The target is plastocyanin from bacteria, and the binder is a nanobody; residues are numbered sequentially along each chain.

Target sequence: MRTMAFGPKRLEIAAGTTVTWTNNDPLVHTVTADDGSWDSGAIEPGKRWSHTFTQPGEYAFHCTPHPFMKAVVVVR

Starting nanobody: QVQLQESGGGLVQPGGSLRLSCAASGDGFSRYDVGWYRQAPGHQRELVAVKDSDGRTGYTESVKGRFTISRDNARKMVYLQMNSLKPEDTAVYYCNAERLDYDRDTITINSYWGQGTQVTVSS

This is the structural model for those sequences.
Amino acid sequence: MRTMAFGPKRLEIAAGTTVTWTNNDPLVHTVTADDGSWDSGAIEPGKRWSHTFTQPGEYAFHCTPHPFMKAVVVVR
Amino acid sequence: QVQLQESGGGLVQPGGSLRLSCAASGDGFSRYDVGWYRQAPGHQRELVAVKDSDGRTGYTESVKGRFTISRDNARKMVYLQMNSLKPEDTAVYYCNAERLDYDRDTITINSYWGQGTQVTVSS
Repeated sequence: MRTMAFGPKRLEIAAGTTVTWTNNDPLVHTVTADDGSWDSGAIEPGKRWSHTFTQPGEYAFHCTPHPFMKAVVVVR
Repeated sequence: QVQLQESGGGLVQPGGSLRLSCAASGDGFSRYDVGWYRQAPGHQRELVAVKDSDGRTGYTESVKGRFTISRDNARKMVYLQMNSLKPEDTAVYYCNAERLDYDRDTITINSYWGQGTQVTVSS
């Protein structure tokens, strides 16, 4: 099996990019930065939430009620 | 899209064991993080165990050392071995598969649930 270097866990964007989360879960979701810098609040099934990243850095986030550490937004 | 079907629930005495199975159908099973959740009457659904697509595992504190999650990507199966069962483990257990899909600046949360299987631990 070919090893994928980064897999789908990282999204690399330029500063100033707006990222949109779309909830395709039949349950309510939130997306919450691990460092507390942003939090979507409730994203109902079929709804979306957006956040604009202005500062370079790595922003790990988690999803509630699915508390897997899944991904990071990397702002360059 | 993934469909999940749990099995293996039932009635068991305290101290007993049970093995839950979850059969997945659909494409890309190996790319999903999988897990088991449970919901007792009057409580919110809670995480029990998770096994991500990279093979890392996590457990809620109350089941550590007693429960073991495993997966078989070739057969598209998820398992939960439950040992030393306690009355507090009584709940409907749900299999879950979740993946974040990336398209440019859009992240889609794709999460799928089974219908649940009842586990009852009582004397």

The structures and the outcomes below are all computed: each effect was judged from a structure prediction model's own score for the interface, and nothing was measured in a laboratory.

The first trial made two substitutions in the binder's CDR3, E to D at position 98 and T to P at position 108. In the starting design, E98 hydrogen-bonded to the target's H66 and lay against it, while T108 sat against the target's T22 and N24. The double variant is expected to be a much weaker binder, so the starting design remained the best design so far. The model could not place either new residue with confidence, so there are no new contacts to read. One plausible reason is the proline: it has no backbone N-H to donate, and both neighbors of position 108 pair with the target through their backbones.

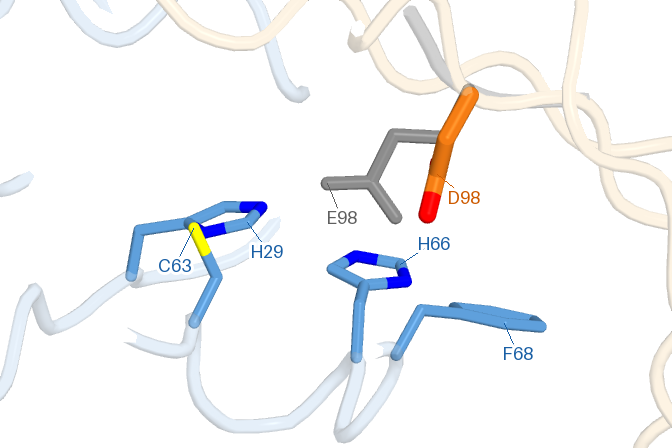
E to D at position 98, with the old side chain in gray, the new one in orange and the target's H29, C63, H66 and F68 in blue, the variant laid onto the earlier design's pose. Here and below, any dashes link polar atoms that lie close in one sampled model; only those that persist from model to model count as bonds in the text.

The second trial combined D to S at position 33 in CDR1, D to R at position 54 in CDR2, and Y to R at position 102 in CDR3. D33 had no steady contact with the target. D54 formed a salt bridge with the target's K9, and Y102 hydrogen-bonded to the backbone of the target's P8 while resting on P8 and L11. Predicted binding is far weaker, and the starting design was kept. Again the model gave no dependable placement for the new side chains. Replacing D54 with arginine probably hurt, since it puts a positive charge where a negative one had faced the target's lysine, but the three effects cannot be separated.

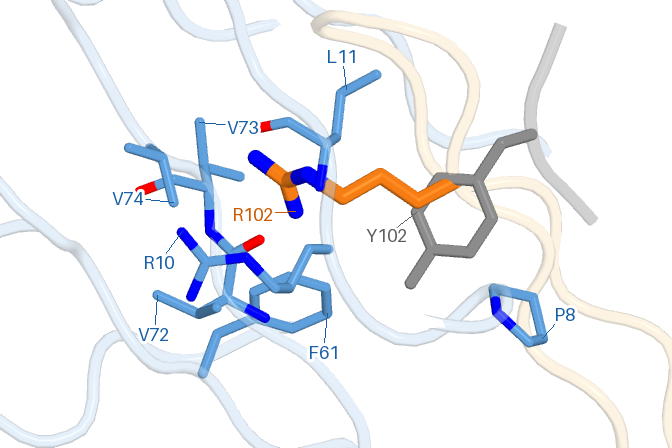
Y to R at position 102, near the target's P8, R10, L11, F61, V72, V73 and V74, with the variant laid onto the earlier design's pose.

The third trial returned to two of those positions, with D to G at 54 and Y to D at 102, and added S to Y at position 111 in CDR3. S111 had hydrogen-bonded to the target's D25 and packed against it. This combination is predicted to destabilize the complex severely, and the starting design stayed in place. No reliable contacts could be assigned to the new residues. A likely contributor is the aspartate at 102, which puts a small charged group where an aromatic ring had covered the target's P8 and L11.

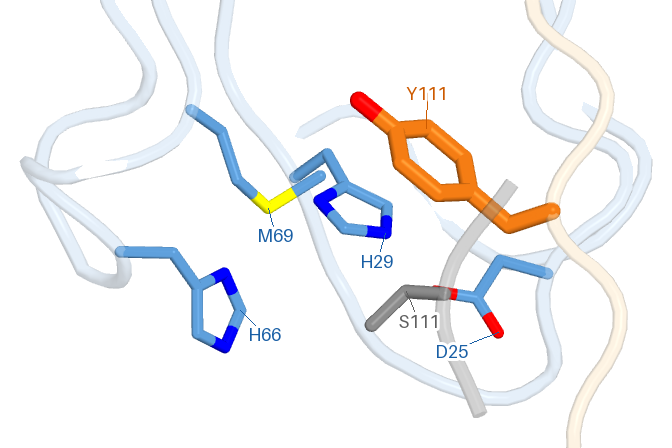
S to Y at position 111, with the target's D25, H29, H66 and M69.

The fourth trial changed G to K at position 58 in CDR2, and E to K at 98 and R to G at 104 in CDR3. G58 had no steady contact with the target, E98 held the target's H66, and R104 only grazed the target's L11. The triple variant is expected to be a stronger binder, and it became the best design so far. The binder shifted on the target. K58 now lay against the target's P67 and F68, and K98 formed a salt bridge with the target's D25 while covering H29 and M69; G104 still only grazed L11. The new charge pairing at 98 probably helped, though the shift and the other two substitutions may share the credit.

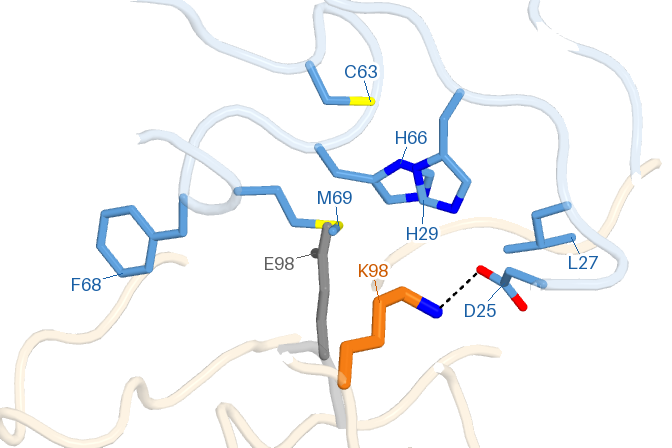
E to K at position 98, among the target's D25, L27, H29, C63, H66, F68 and M69.

The fifth trial placed tyrosine at two positions, R to Y at 56 in CDR2 and N to Y at 110 in CDR3. In the new best design, R56 packed on the target's F68, and N110 hydrogen-bonded to the target's N24. Predicted binding is much weaker, so neither substitution was carried forward. Y56 left F68 for the target's T3, and Y110 rested on N24 without the hydrogen bond. Losing that polar link may be part of the cause, as may the lost contact with F68.

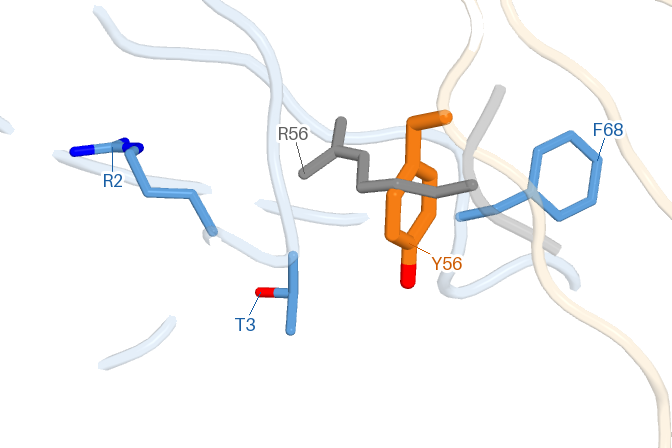
R to Y at position 56, with the target's R2, T3 and F68.

The sixth trial swapped one positive residue for another at two places, R to K at position 31 in CDR1 and K to R at position 98. R31 packed on the target's F6, and K98 held the target's D25, H29 and M69. The pair is expected to leave affinity about where it was, and the best design so far did not change. Both new residues kept the contacts of the old ones, which fits the fact that lysine and arginine carry the same charge.

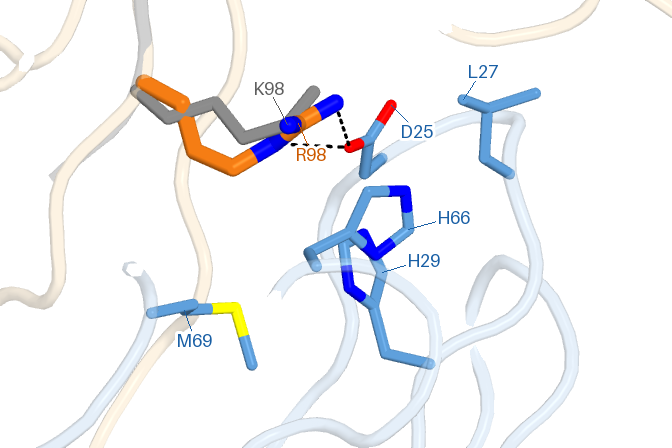
K to R at position 98, with the target's D25, L27, H29, H66 and M69.

The seventh trial trimmed a hydroxyl from each of two CDR3 residues, with Y to F at position 102 and S to A at position 111. Y102 then paired with the target's A5 through its backbone and packed on the target's K9 and L11; S111 hydrogen-bonded to D25. The double substitution is expected to enhance affinity, and it became the best design so far. F102 now covered the target's K9, R10, L11 and A71, while A111 still touched D25 but without the hydrogen bond. The less polar ring probably suits the nonpolar L11 and A71, although the share owed to A111 is unknown.

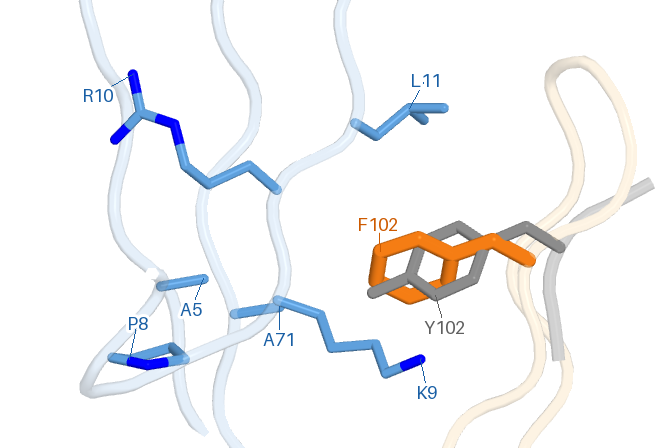
Y to F at position 102, with the target's A5, P8, K9, R10, L11 and A71.

The eighth trial put R for L at position 100 and W for I at position 109, both in CDR3. L100 packed on the target's F61, M69 and K70. I109 paired through its backbone with the target's T22 and N24 and lay on H29 and M69. The variant is predicted to destabilize the complex strongly, and it was set aside. R100 gave up the packing for a hydrogen bond to the backbone of K70, and the binder's I107 lost its contact with F61. W109 kept its backbone pairing and added N23. Trading a greasy side chain for a charged one beside F61 and M69 is the likelier problem, though tryptophan was never tested alone.

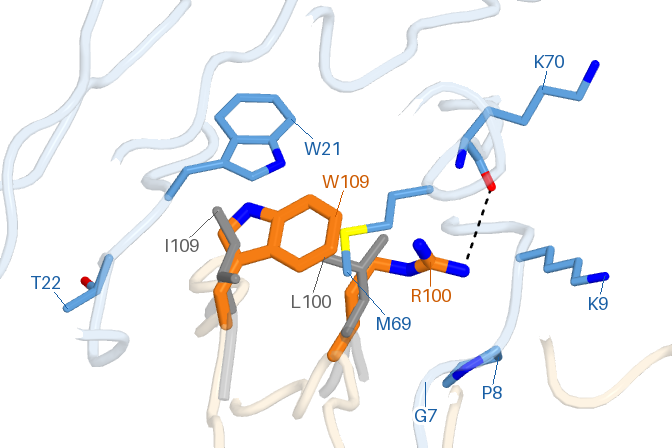
L to R at position 100 and I to W at position 109, with the target's G7, P8, K9, W21, T22, M69 and K70.

The ninth trial made three CDR3 substitutions: F to I at position 102, T to G at 108 and I to M at 109. F102 covered the target's K9, R10, L11 and A71, T108 packed on N24, and I109 had the contacts just described. Predicted binding is about the same, so the best design so far stood. I102 kept only L11, and G108 made only marginal contact. M109 kept the backbone pairing and spread over the target's W21, N23, H29, V31 and M69, which may have offset the losses.

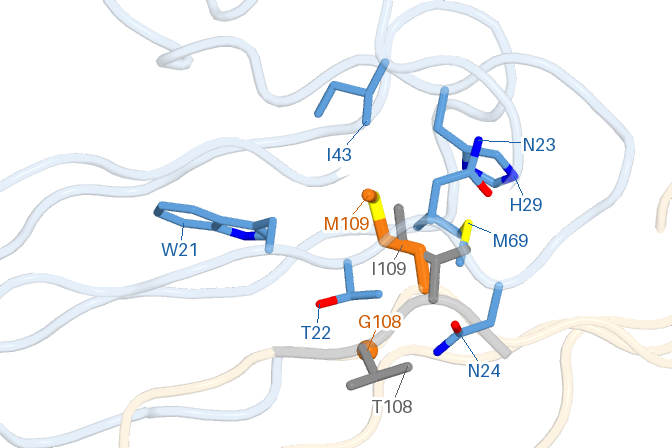
T to G at position 108 and I to M at position 109, with the target's W21, T22, N23, N24, H29, I43 and M69.

The tenth trial altered R to I at position 56, K to F at 58 and K to H at 98. R56 lay on the target's F68, K58 on P67 and F68, and K98 was bonded to D25 and packed on H29, H66 and M69. The triple variant is expected to be a weaker binder and was not kept. I56 and F58 had no steady contact with the target, and H98 touched F68 and M69 but lost the salt bridge. Histidine is mostly uncharged at neutral pH, so it is probably a poorer partner for D25.

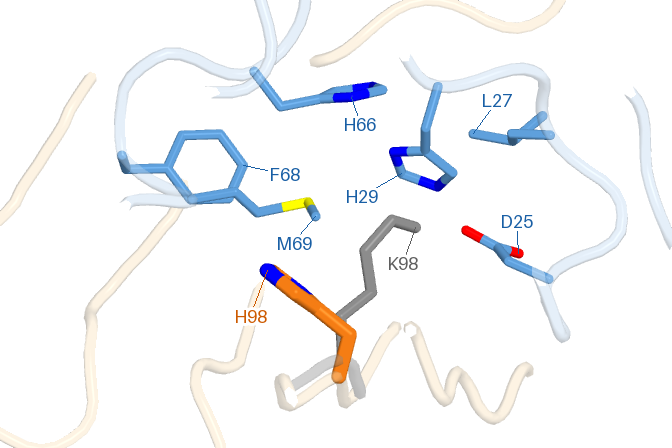
K to H at position 98, with the target's D25, L27, H29, H66, F68 and M69.

The eleventh trial joined R to A at position 56, L to R at 100 and F to Y at 102. The old residues packed on the target's F68 (R56), on F61, M69 and K70 (L100), and on K9, R10, L11 and A71 (F102). This set is expected to reduce affinity greatly, and the best design so far was retained. A56 lost F68, R100 again bonded to the backbone of K70, and Y102 reached only A5 and L11. The binder's D54 regained its salt bridge with K9, yet that did not rescue the prediction. The charge at position 100 is again a likely contributor.

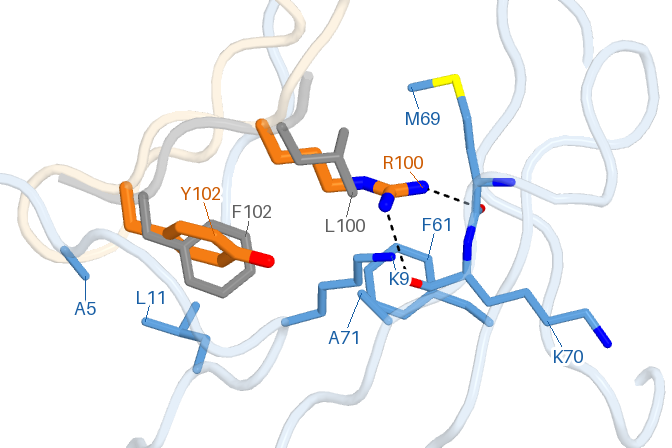
L to R at position 100 and F to Y at position 102, with the target's A5, K9, L11, F61, M69, K70 and A71.

The twelfth trial tested T to I at position 57 in CDR2, with I to T at 107 and I to H at 109 in CDR3. T57 merely skimmed the target's F68. I107 packed on the target's L11, V19, W21 and F61 and paired with T20 and T22 through its backbone; I109 lay on H29 and M69. Predicted binding is far weaker, and the substitutions were dropped. The backbone pairing survived at both CDR3 positions, and H109 even gained a hydrogen bond to H29, but T107 kept only W21 from its former packing. The smaller, more polar threonine probably fills that greasy patch poorly.

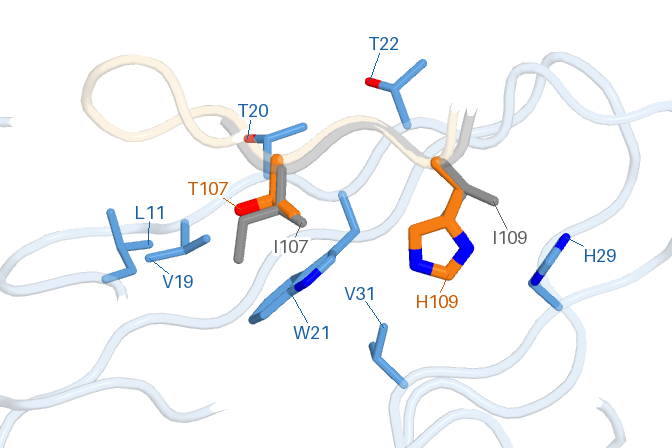
I to T at position 107 and I to H at position 109, with the target's L11, V19, T20, W21, T22, H29 and V31.

The thirteenth trial replaced D with G at position 52 in CDR2 and R with I at position 99 in CDR3. D52 packed on the target's F68, and R99 only brushed M69. The pair is predicted to stabilize the complex, and it became the best design so far. Yet G52 made less of F68 than the aspartate had, and I99 made only slight contact with K9 and M69. Elsewhere, the binder's I109 gained C63 and its Y37 lost L27. These contacts do not explain the gain.

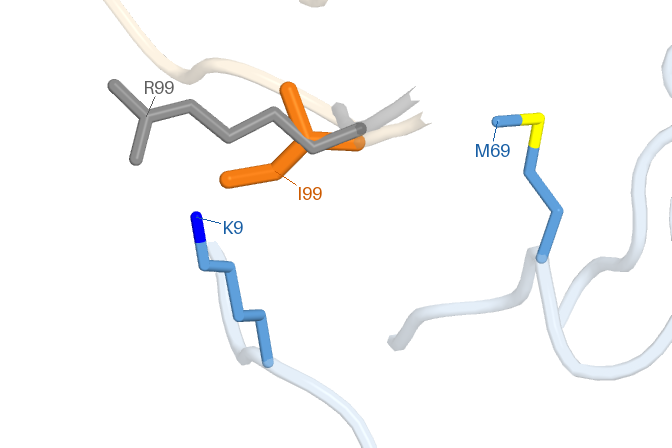
R to I at position 99, with the target's K9 and M69.

The fourteenth trial paired F to V at position 102 with I to M at position 109. F102 still covered the target's K9, R10, L11 and A71, and I109 lay on H29, C63 and M69. The variant is expected to be a weaker binder, and the best design so far was unchanged. M109 kept its backbone pairing and reached W21 and N23, but V102 had only a faint contact with L11. The smaller valine probably leaves the area around L11 and A71 underfilled.

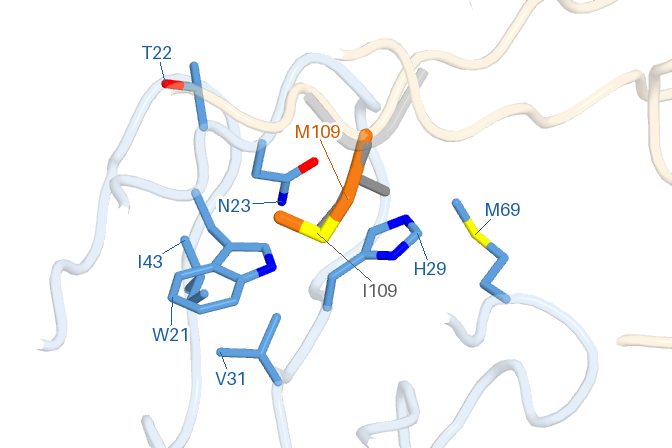
I to M at position 109, with the target's W21, T22, N23, H29, V31, I43 and M69.

The fifteenth trial introduced serine twice, R to S at position 56 and T to S at position 108. R56 packed on the target's F68 with its positive charge near that of K70, and T108 packed on N24. Predicted affinity is essentially unchanged, so the pair was not adopted. S56 still touched F68, while S108 had only marginal contact with T22 and N24. Removing the like charge near K70 may have balanced the smaller side chains.

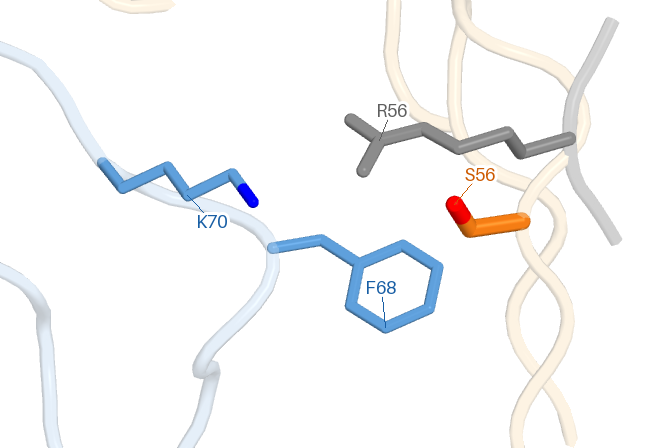
R to S at position 56, with the target's F68 and K70.

The sixteenth trial changed D to K at position 105, T to S at 106 and N to D at 110, all in CDR3. D105 packed on the target's T17 and paired with T20 through its backbone, T106 grazed T20 and T22, and N110 hydrogen-bonded to N24. Predicted binding is weaker, and the substitutions were rejected. K105 and D110 kept the listed contacts and S106 lost only a marginal one, so the contacts do not account for the drop.

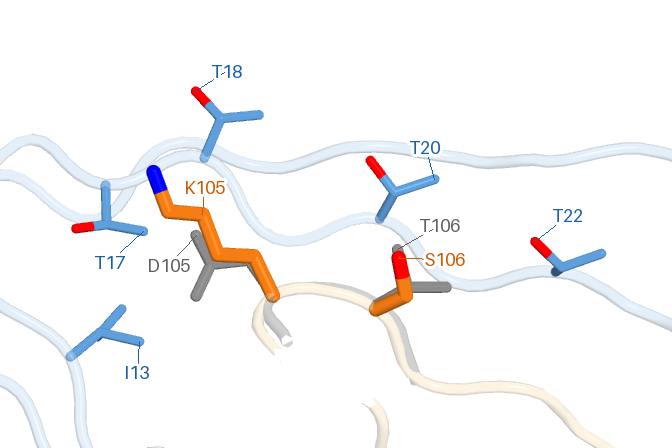
D to K at position 105 and T to S at position 106, with the target's I13, T17, T18, T20 and T22.

That was the last trial, and the overall best is the design from the thirteenth, which is expected to be a far stronger binder than the starting nanobody.

Final design: QVQLQESGGGLVQPGGSLRLSCAASGDGFSRYDVGWYRQAPGHQRELVAVKGSDGRTKYTESVKGRFTISRDNARKMVYLQMNSLKPEDTAVYYCNAKILDFDGDTITINAYWGQGTQVTVSS

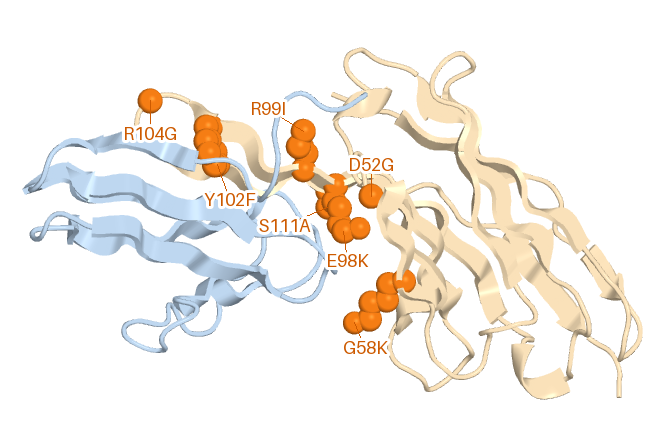
The whole final complex, with the target in pale blue, the binder in pale orange and the side chains that differ from the start as orange spheres.

For this target, the predictions favor a binder whose CDR3 lies along the strand from T20 to N24, pairing backbone to backbone through positions 105, 107 and 109. Position 107 should be large and nonpolar to fill the patch formed by L11, V19, W21 and F61; isoleucine did this, and the set containing threonine fared far worse. Position 100 also favors a nonpolar residue such as leucine, beside C63 and M69, since both sets with arginine there were much weaker. Position 109 suits isoleucine. Methionine was tolerated in one combination but not another, and the sets with tryptophan or histidine did badly.

At position 102, phenylalanine looks best, spread over K9, R10, L11 and A71. Isoleucine held its own in one set, whereas sets with valine, tyrosine or a charged residue there lost ground. Position 98 favors a positive residue, lysine or arginine, near D25, H66 and M69. Its salt bridge with D25 is not among the contacts of the final model, so that bond should not be taken as fixed.

Around the edge, position 56 should keep touching F68: serine did and was neutral, while the sets with tyrosine, isoleucine or alanine lost that contact and fell. Lysine at 58, resting on P67, came in with a gain. N110 is best left to bond with N24, and a small residue at 111 is enough beside D25. Position 108 accepted glycine or serine, but proline is best avoided there. Glycine at 52 and isoleucine at 99 are worth keeping as a pair, though which of them helps, and why, remains open.